User: The target is the phosphocarrier protein HPr from Mycoplasmatota: MKSFKATIIDPFGLHVRTATVLSSKMGGFKSKVTLKIVGGATADVKSIINLMSLAVKQNTAVEFIIEGEDEEKAYEELQKALKDNKLI

The starting nanobody is: QGQLVESGGGLVQPGGSLRLSCADAGSSFSRYVVAWYRQAPGKERELVARISTDGGIDYADFVKGRFTISRDNAKSTLYLQMNSLKPEDTAMYYCARLSLRGTGFISYWGQGTRVTVSA

How does it sit on the target?

Advisor: Its CDR3 residues L98, L100 and F105 cover a helical patch made of target I48, I49, M52 and S53, and binder V33 also rests on target I49. In CDR2, R50 hydrogen-bonds to target N50, S53 and the T42 backbone, while binder S52 bonds to target N50 and binder D58 to target T42. From the framework, Y37 bonds to the target S53 backbone, L47 and A60 lie against the target's G40–A41 stretch, and D61 forms a salt bridge with target K36.

Numbering runs sequentially along each chain, without an antibody scheme. Every structure and binding outcome here is computed, not measured. Each variant is built on the best design so far, called the template.

User: Does L98→V undermine what the template already does well?

Advisor: Yes, predicted binding falls sharply. Binder L98 nestles against target I49 and S53, whereas the valine variant has no reliably modelled pose. Valine is shorter and branches closer to the backbone, so it may fail to reach the helix.

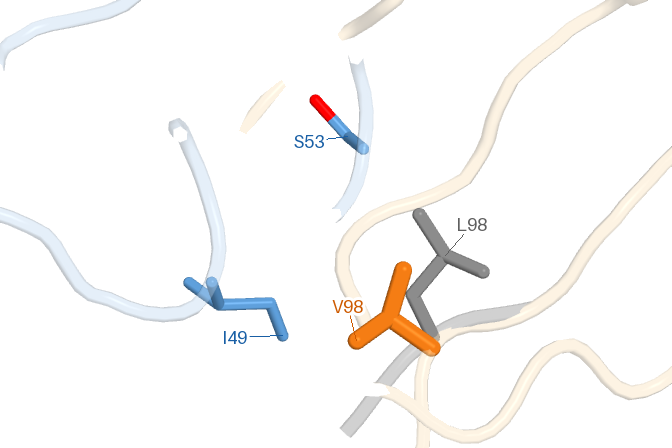
L98→V laid onto the template's pose, with the old side chain gray, the new one orange, and target I49 and S53 blue. Here and below, any dashes link polar atoms that lie close in one sampled model; the discussion ignores those that don't recur across predictions.

User: What does I106→Y do to affinity?

Advisor: It raises predicted affinity, and this variant becomes the template. Neither residue at this CDR3 position keeps a steady hold on the target, so the contacts don't explain the gain.

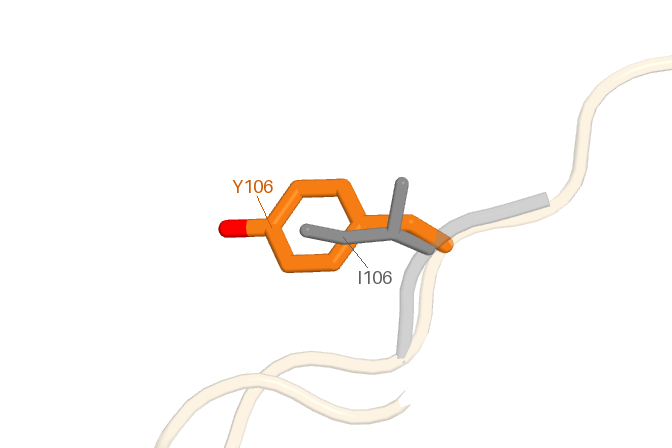
I106→Y, with no target residue near enough to draw.

User: Is there any binding benefit from L98→Y?

Advisor: None, it's a predicted liability. Tyrosine still lies against target I49 and S53, as leucine does. Its flat, bulky ring and polar hydroxyl probably suit that surface less well.

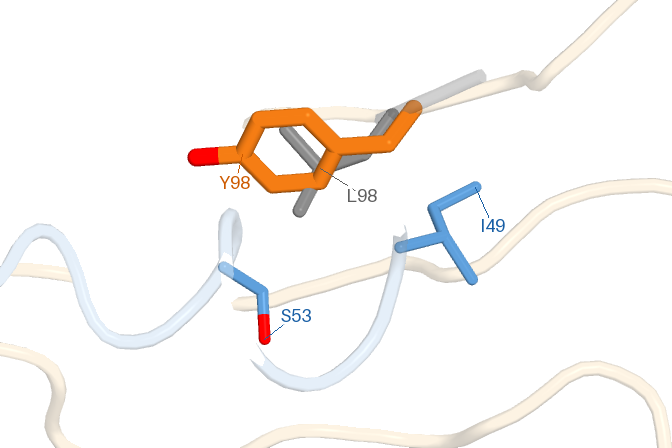
L98→Y beside target I49 and S53.

User: Tell me plainly whether F105→N helps or harms binding.

Advisor: It harms predicted binding severely. The phenylalanine in CDR3 covers target I49 and M52, and with asparagine no dependable pose emerges. A small polar amide is likely a poor partner for those two hydrophobic side chains.

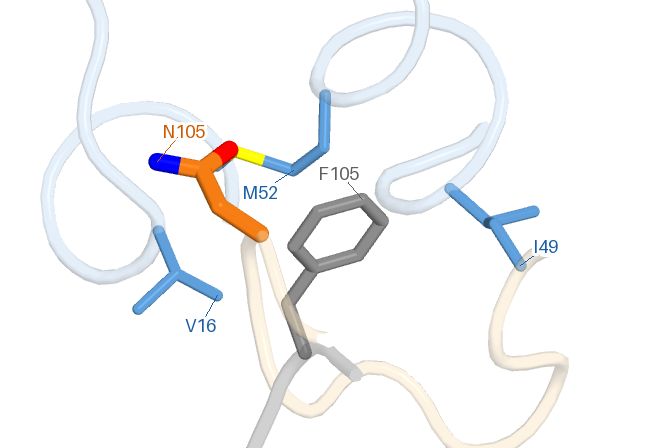
F105→N laid onto the template's pose, with target V16, I49 and M52.

User: Does the Y59→K variant lose affinity?

Advisor: No, it is predicted to gain affinity, so K59 joins Y106 in the template. Both tyrosine and lysine at this CDR2 position only graze target G40 and A41, which leaves the cause unclear.

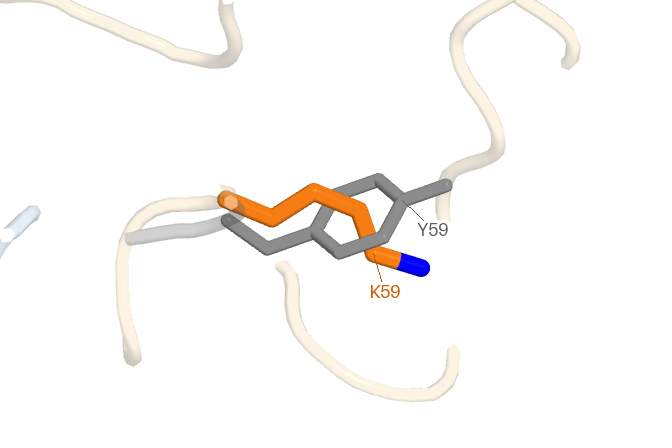
Y59→K, with no target residue close enough to show.

User: Do I57→T, K59→Y and L98→F together undermine the template?

Advisor: Yes, modelled binding is far weaker. Binder position 57 has no lasting target contact either way, and 59 still brushes target G40 and A41. F98 keeps leucine's contact with target S53 but loses I49. Binder S52 also loses its hydrogen bond to target N50, and binder F105 its contact with target I49. The new ring may unsettle the fit, but the variant also undoes the favorable Y59→K, so no single substitution takes the blame.

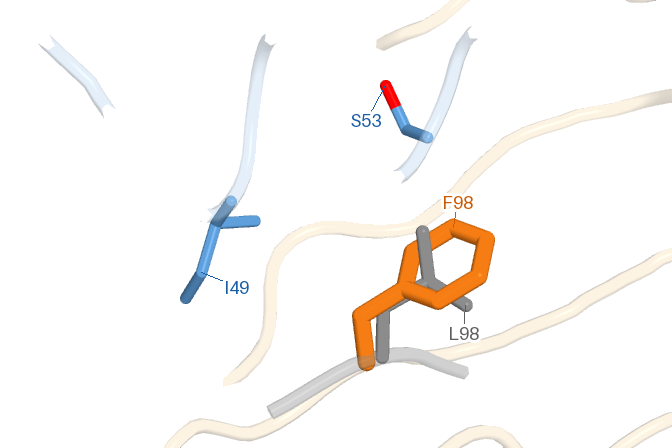
The L98→F substitution with target I49 and S53.

User: What does D58→N do to affinity?

Advisor: It leaves predicted affinity about the same, and the template stays. Like aspartate, asparagine rests on target T42 and hydrogen-bonds to it, backbone included, so the negative charge seems unnecessary. The bond from binder S52 to target N50 disappears at no evident cost.

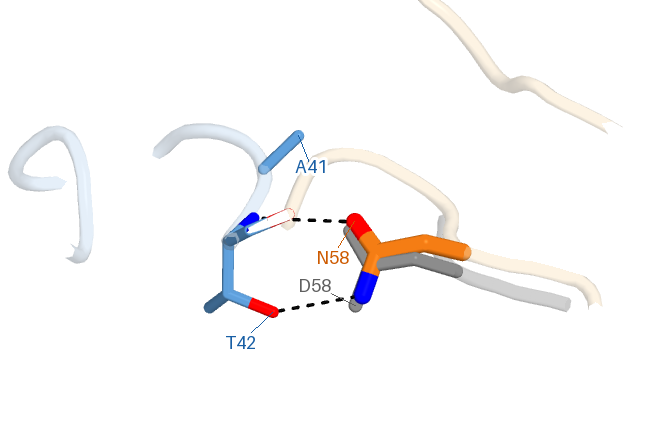
D58→N next to target A41 and T42.

User: Any benefit from combining D58→N, K59→I and G104→T?

Advisor: Yes, a predicted benefit, and all three enter the template. N58 preserves the contacts with target T42. I59 skims only target G40, where lysine also skims A41, and CDR3 position 104 has no stable target contact before or after. Since D58→N alone is neutral, the other two or the combination may be responsible, but the contacts offer no explanation.

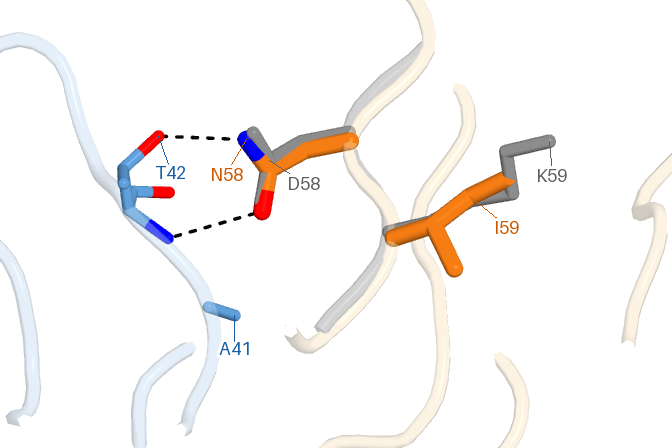
D58→N and K59→I with target A41 and T42.

User: Plainly, does N58→G help or harm?

Advisor: Neither, really, in the prediction, and N58 stays. Glycine gives up asparagine's hydrogen bonds and packing with target T42. Those contacts apparently add little overall, perhaps because water can satisfy the same polar groups.

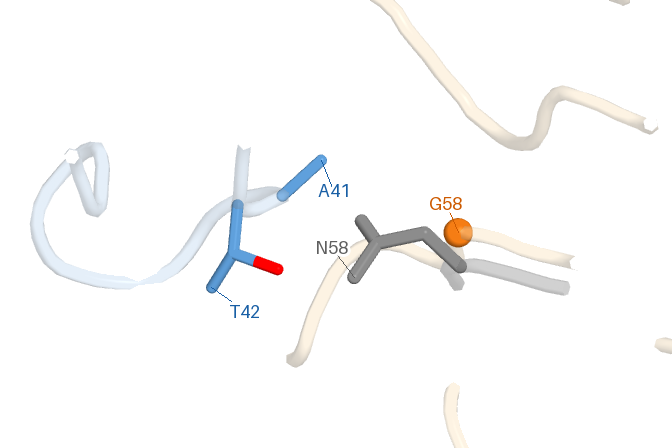
N58→G beside target A41 and T42.

User: Does the L100→I variant lose affinity?

Advisor: No, predicted affinity is preserved. In the current template, L100 of CDR3 leans on target I48, while isoleucine reaches both I48 and I49. The two equally sized hydrophobic residues seem to serve equally well despite the added contact, and L100 remains.

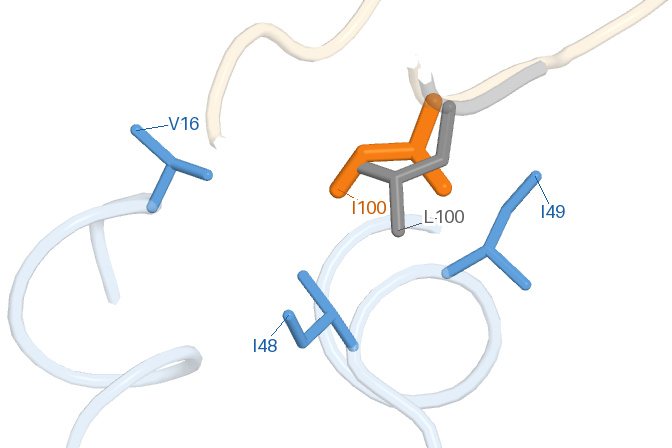
L100→I with target V16, I48 and I49.

User: Does R50→S undermine the template's hold on the target?

Advisor: Yes, it weakens predicted binding. Binder R50 links the target's strand and helix through hydrogen bonds to the T42 backbone, N50 and S53. Serine makes no steady contact, presumably because it is too short. Binder N58 also loses a hydrogen bond and its packing with target T42, suggesting that arginine helps position its neighbor.

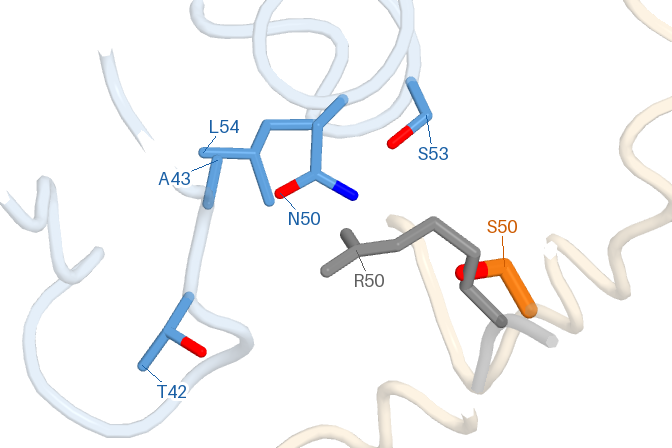
R50→S among target T42, A43, N50, S53 and L54.

User: What happens to affinity with N58→S?

Advisor: Computed affinity hardly moves, so the template keeps N58. Serine retains the hydrogen bonds to target T42 without asparagine's packing. Alongside aspartate and glycine, it points to a tolerant position.

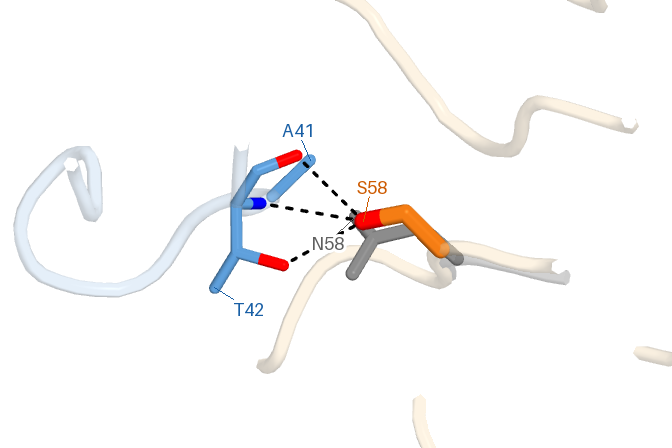
N58→S near target A41 and T42.

User: Any binding benefit from L98→F alone?

Advisor: None, it is predicted to be a liability. Phenylalanine touches target S53 but lets go of I49, whereas leucine holds both. As with tyrosine, an aromatic ring appears to be a poorer shape for this spot.

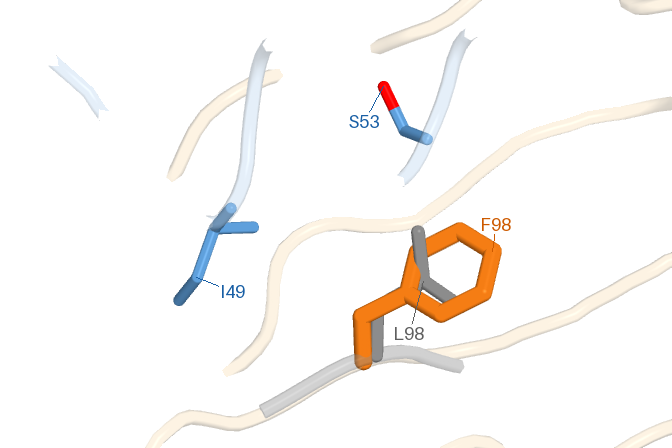
L98→F beside target I49 and S53.

User: Tell me whether F105→L helps or harms.

Advisor: Neither, as modelled, and F105 stays. Leucine covers target I49 and M52 just as phenylalanine does. Set against the asparagine variant, this suggests that the position needs hydrophobic bulk but can do without a ring.

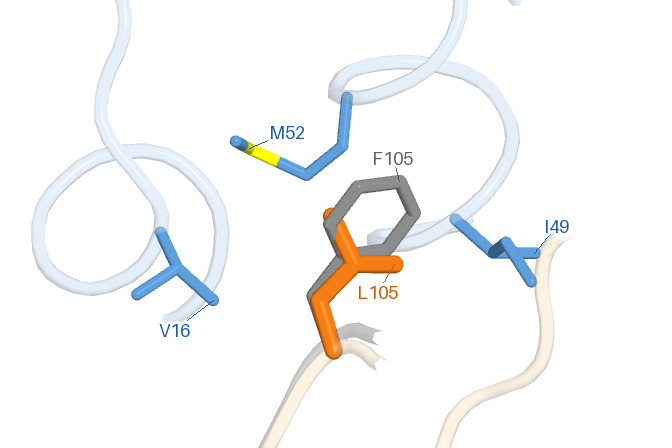
F105→L with target V16, I49 and M52.

User: Does a variant with N58→D, L98→F and S99→E lose affinity?

Advisor: Yes, predicted affinity drops. D58 keeps the contacts with target T42 and adds packing on A41. F98 here meets both target I49 and S53, like leucine, and CDR3 position 99 only brushes I49 before and after. The contacts don't account for the loss, though L98→F is the likeliest cause because it is unfavorable alone.

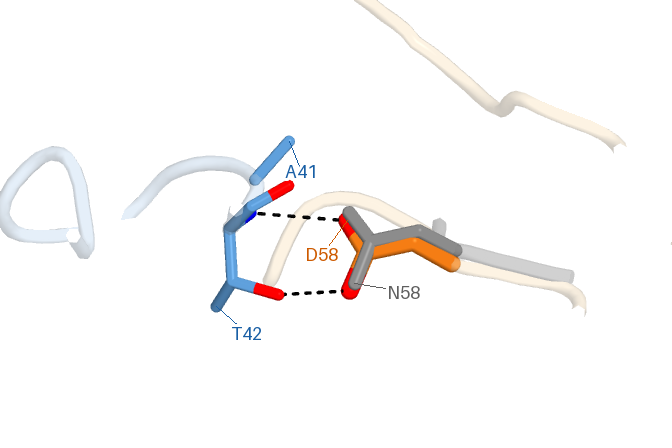
The N58→D substitution with target A41 and T42.

User: Does R50→L undermine what the template does well?

Advisor: Yes, the predicted loss is large. Arginine's hydrogen bonds to target T42, N50 and S53 give way to glancing contact with N50 and S53. Both serine and leucine forfeit those bonds, and leucine may fare worse because it also puts a nonpolar group beside polar partners.

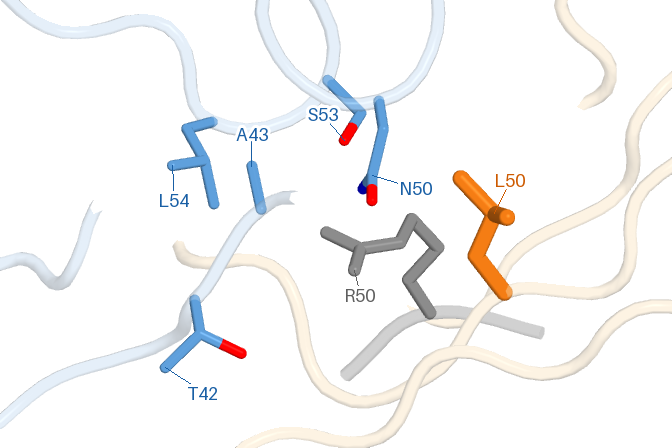
R50→L among target T42, A43, N50, S53 and L54.

User: What does S99→D do to affinity?

Advisor: It leaves expected affinity essentially unchanged, and S99 is kept. Serine and aspartate each make only slight contact with target I49, so the added charge probably stays clear of the hydrophobic patch.

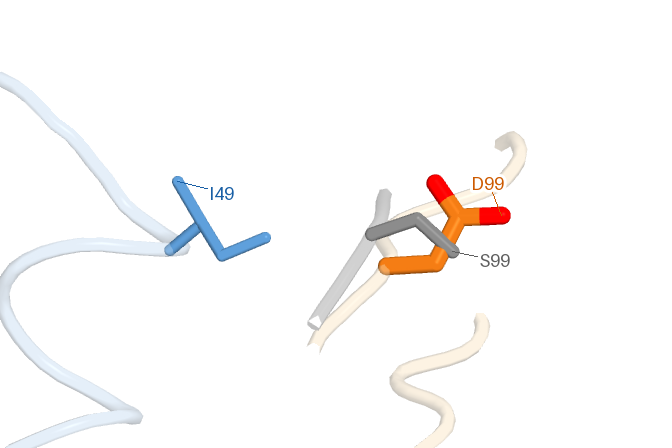
S99→D near target I49.

User: Which design comes out best overall?

Advisor: The best is the current template: QGQLVESGGGLVQPGGSLRLSCADAGSSFSRYVVAWYRQAPGKERELVARISTDGGINIADFVKGRFTISRDNAKSTLYLQMNSLKPEDTAMYYCARLSLRGTTFYSYWGQGTRVTVSA

Relative to the start it carries D58→N, Y59→I, G104→T and I106→Y. Its predicted binding is far better, and its interface is modelled with confidence. The main contacts persist, although binder L100 now rests only on target I48. Binder L47 also reaches target L54, and framework F62 lies on target G40 and forms a backbone hydrogen bond with G39.

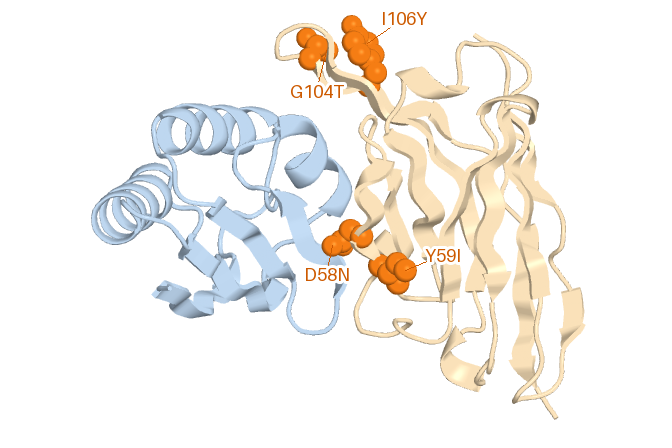
The final complex, with the target pale blue, the binder pale orange and side chains that differ from the start as orange spheres.

User: So what does this target want from a binder?

Advisor: The predictions favor well-fitted hydrophobic cover around target I49, next to a polar link between strand and helix. That means leucine at binder 98, a sizeable nonpolar residue such as phenylalanine or leucine at 105, and leucine or isoleucine at 100. At binder 50 they favor arginine, with the length and hydrogen-bond donors to reach target T42, N50 and S53. Binder V33, Y37, L47, S52, A60 and D61 also line the interface, but no variant tests them.

Binder 58 accepts asparagine, aspartate, serine or glycine, and 99 accepts serine or aspartate. The predicted gains involve positions with little or no target contact: Y106, K59 over tyrosine, and then I59 with N58 and T104 as a set. The predictions argue against valine or an aromatic ring at 98, a small polar residue like asparagine at 105, and trading R50 for serine or leucine.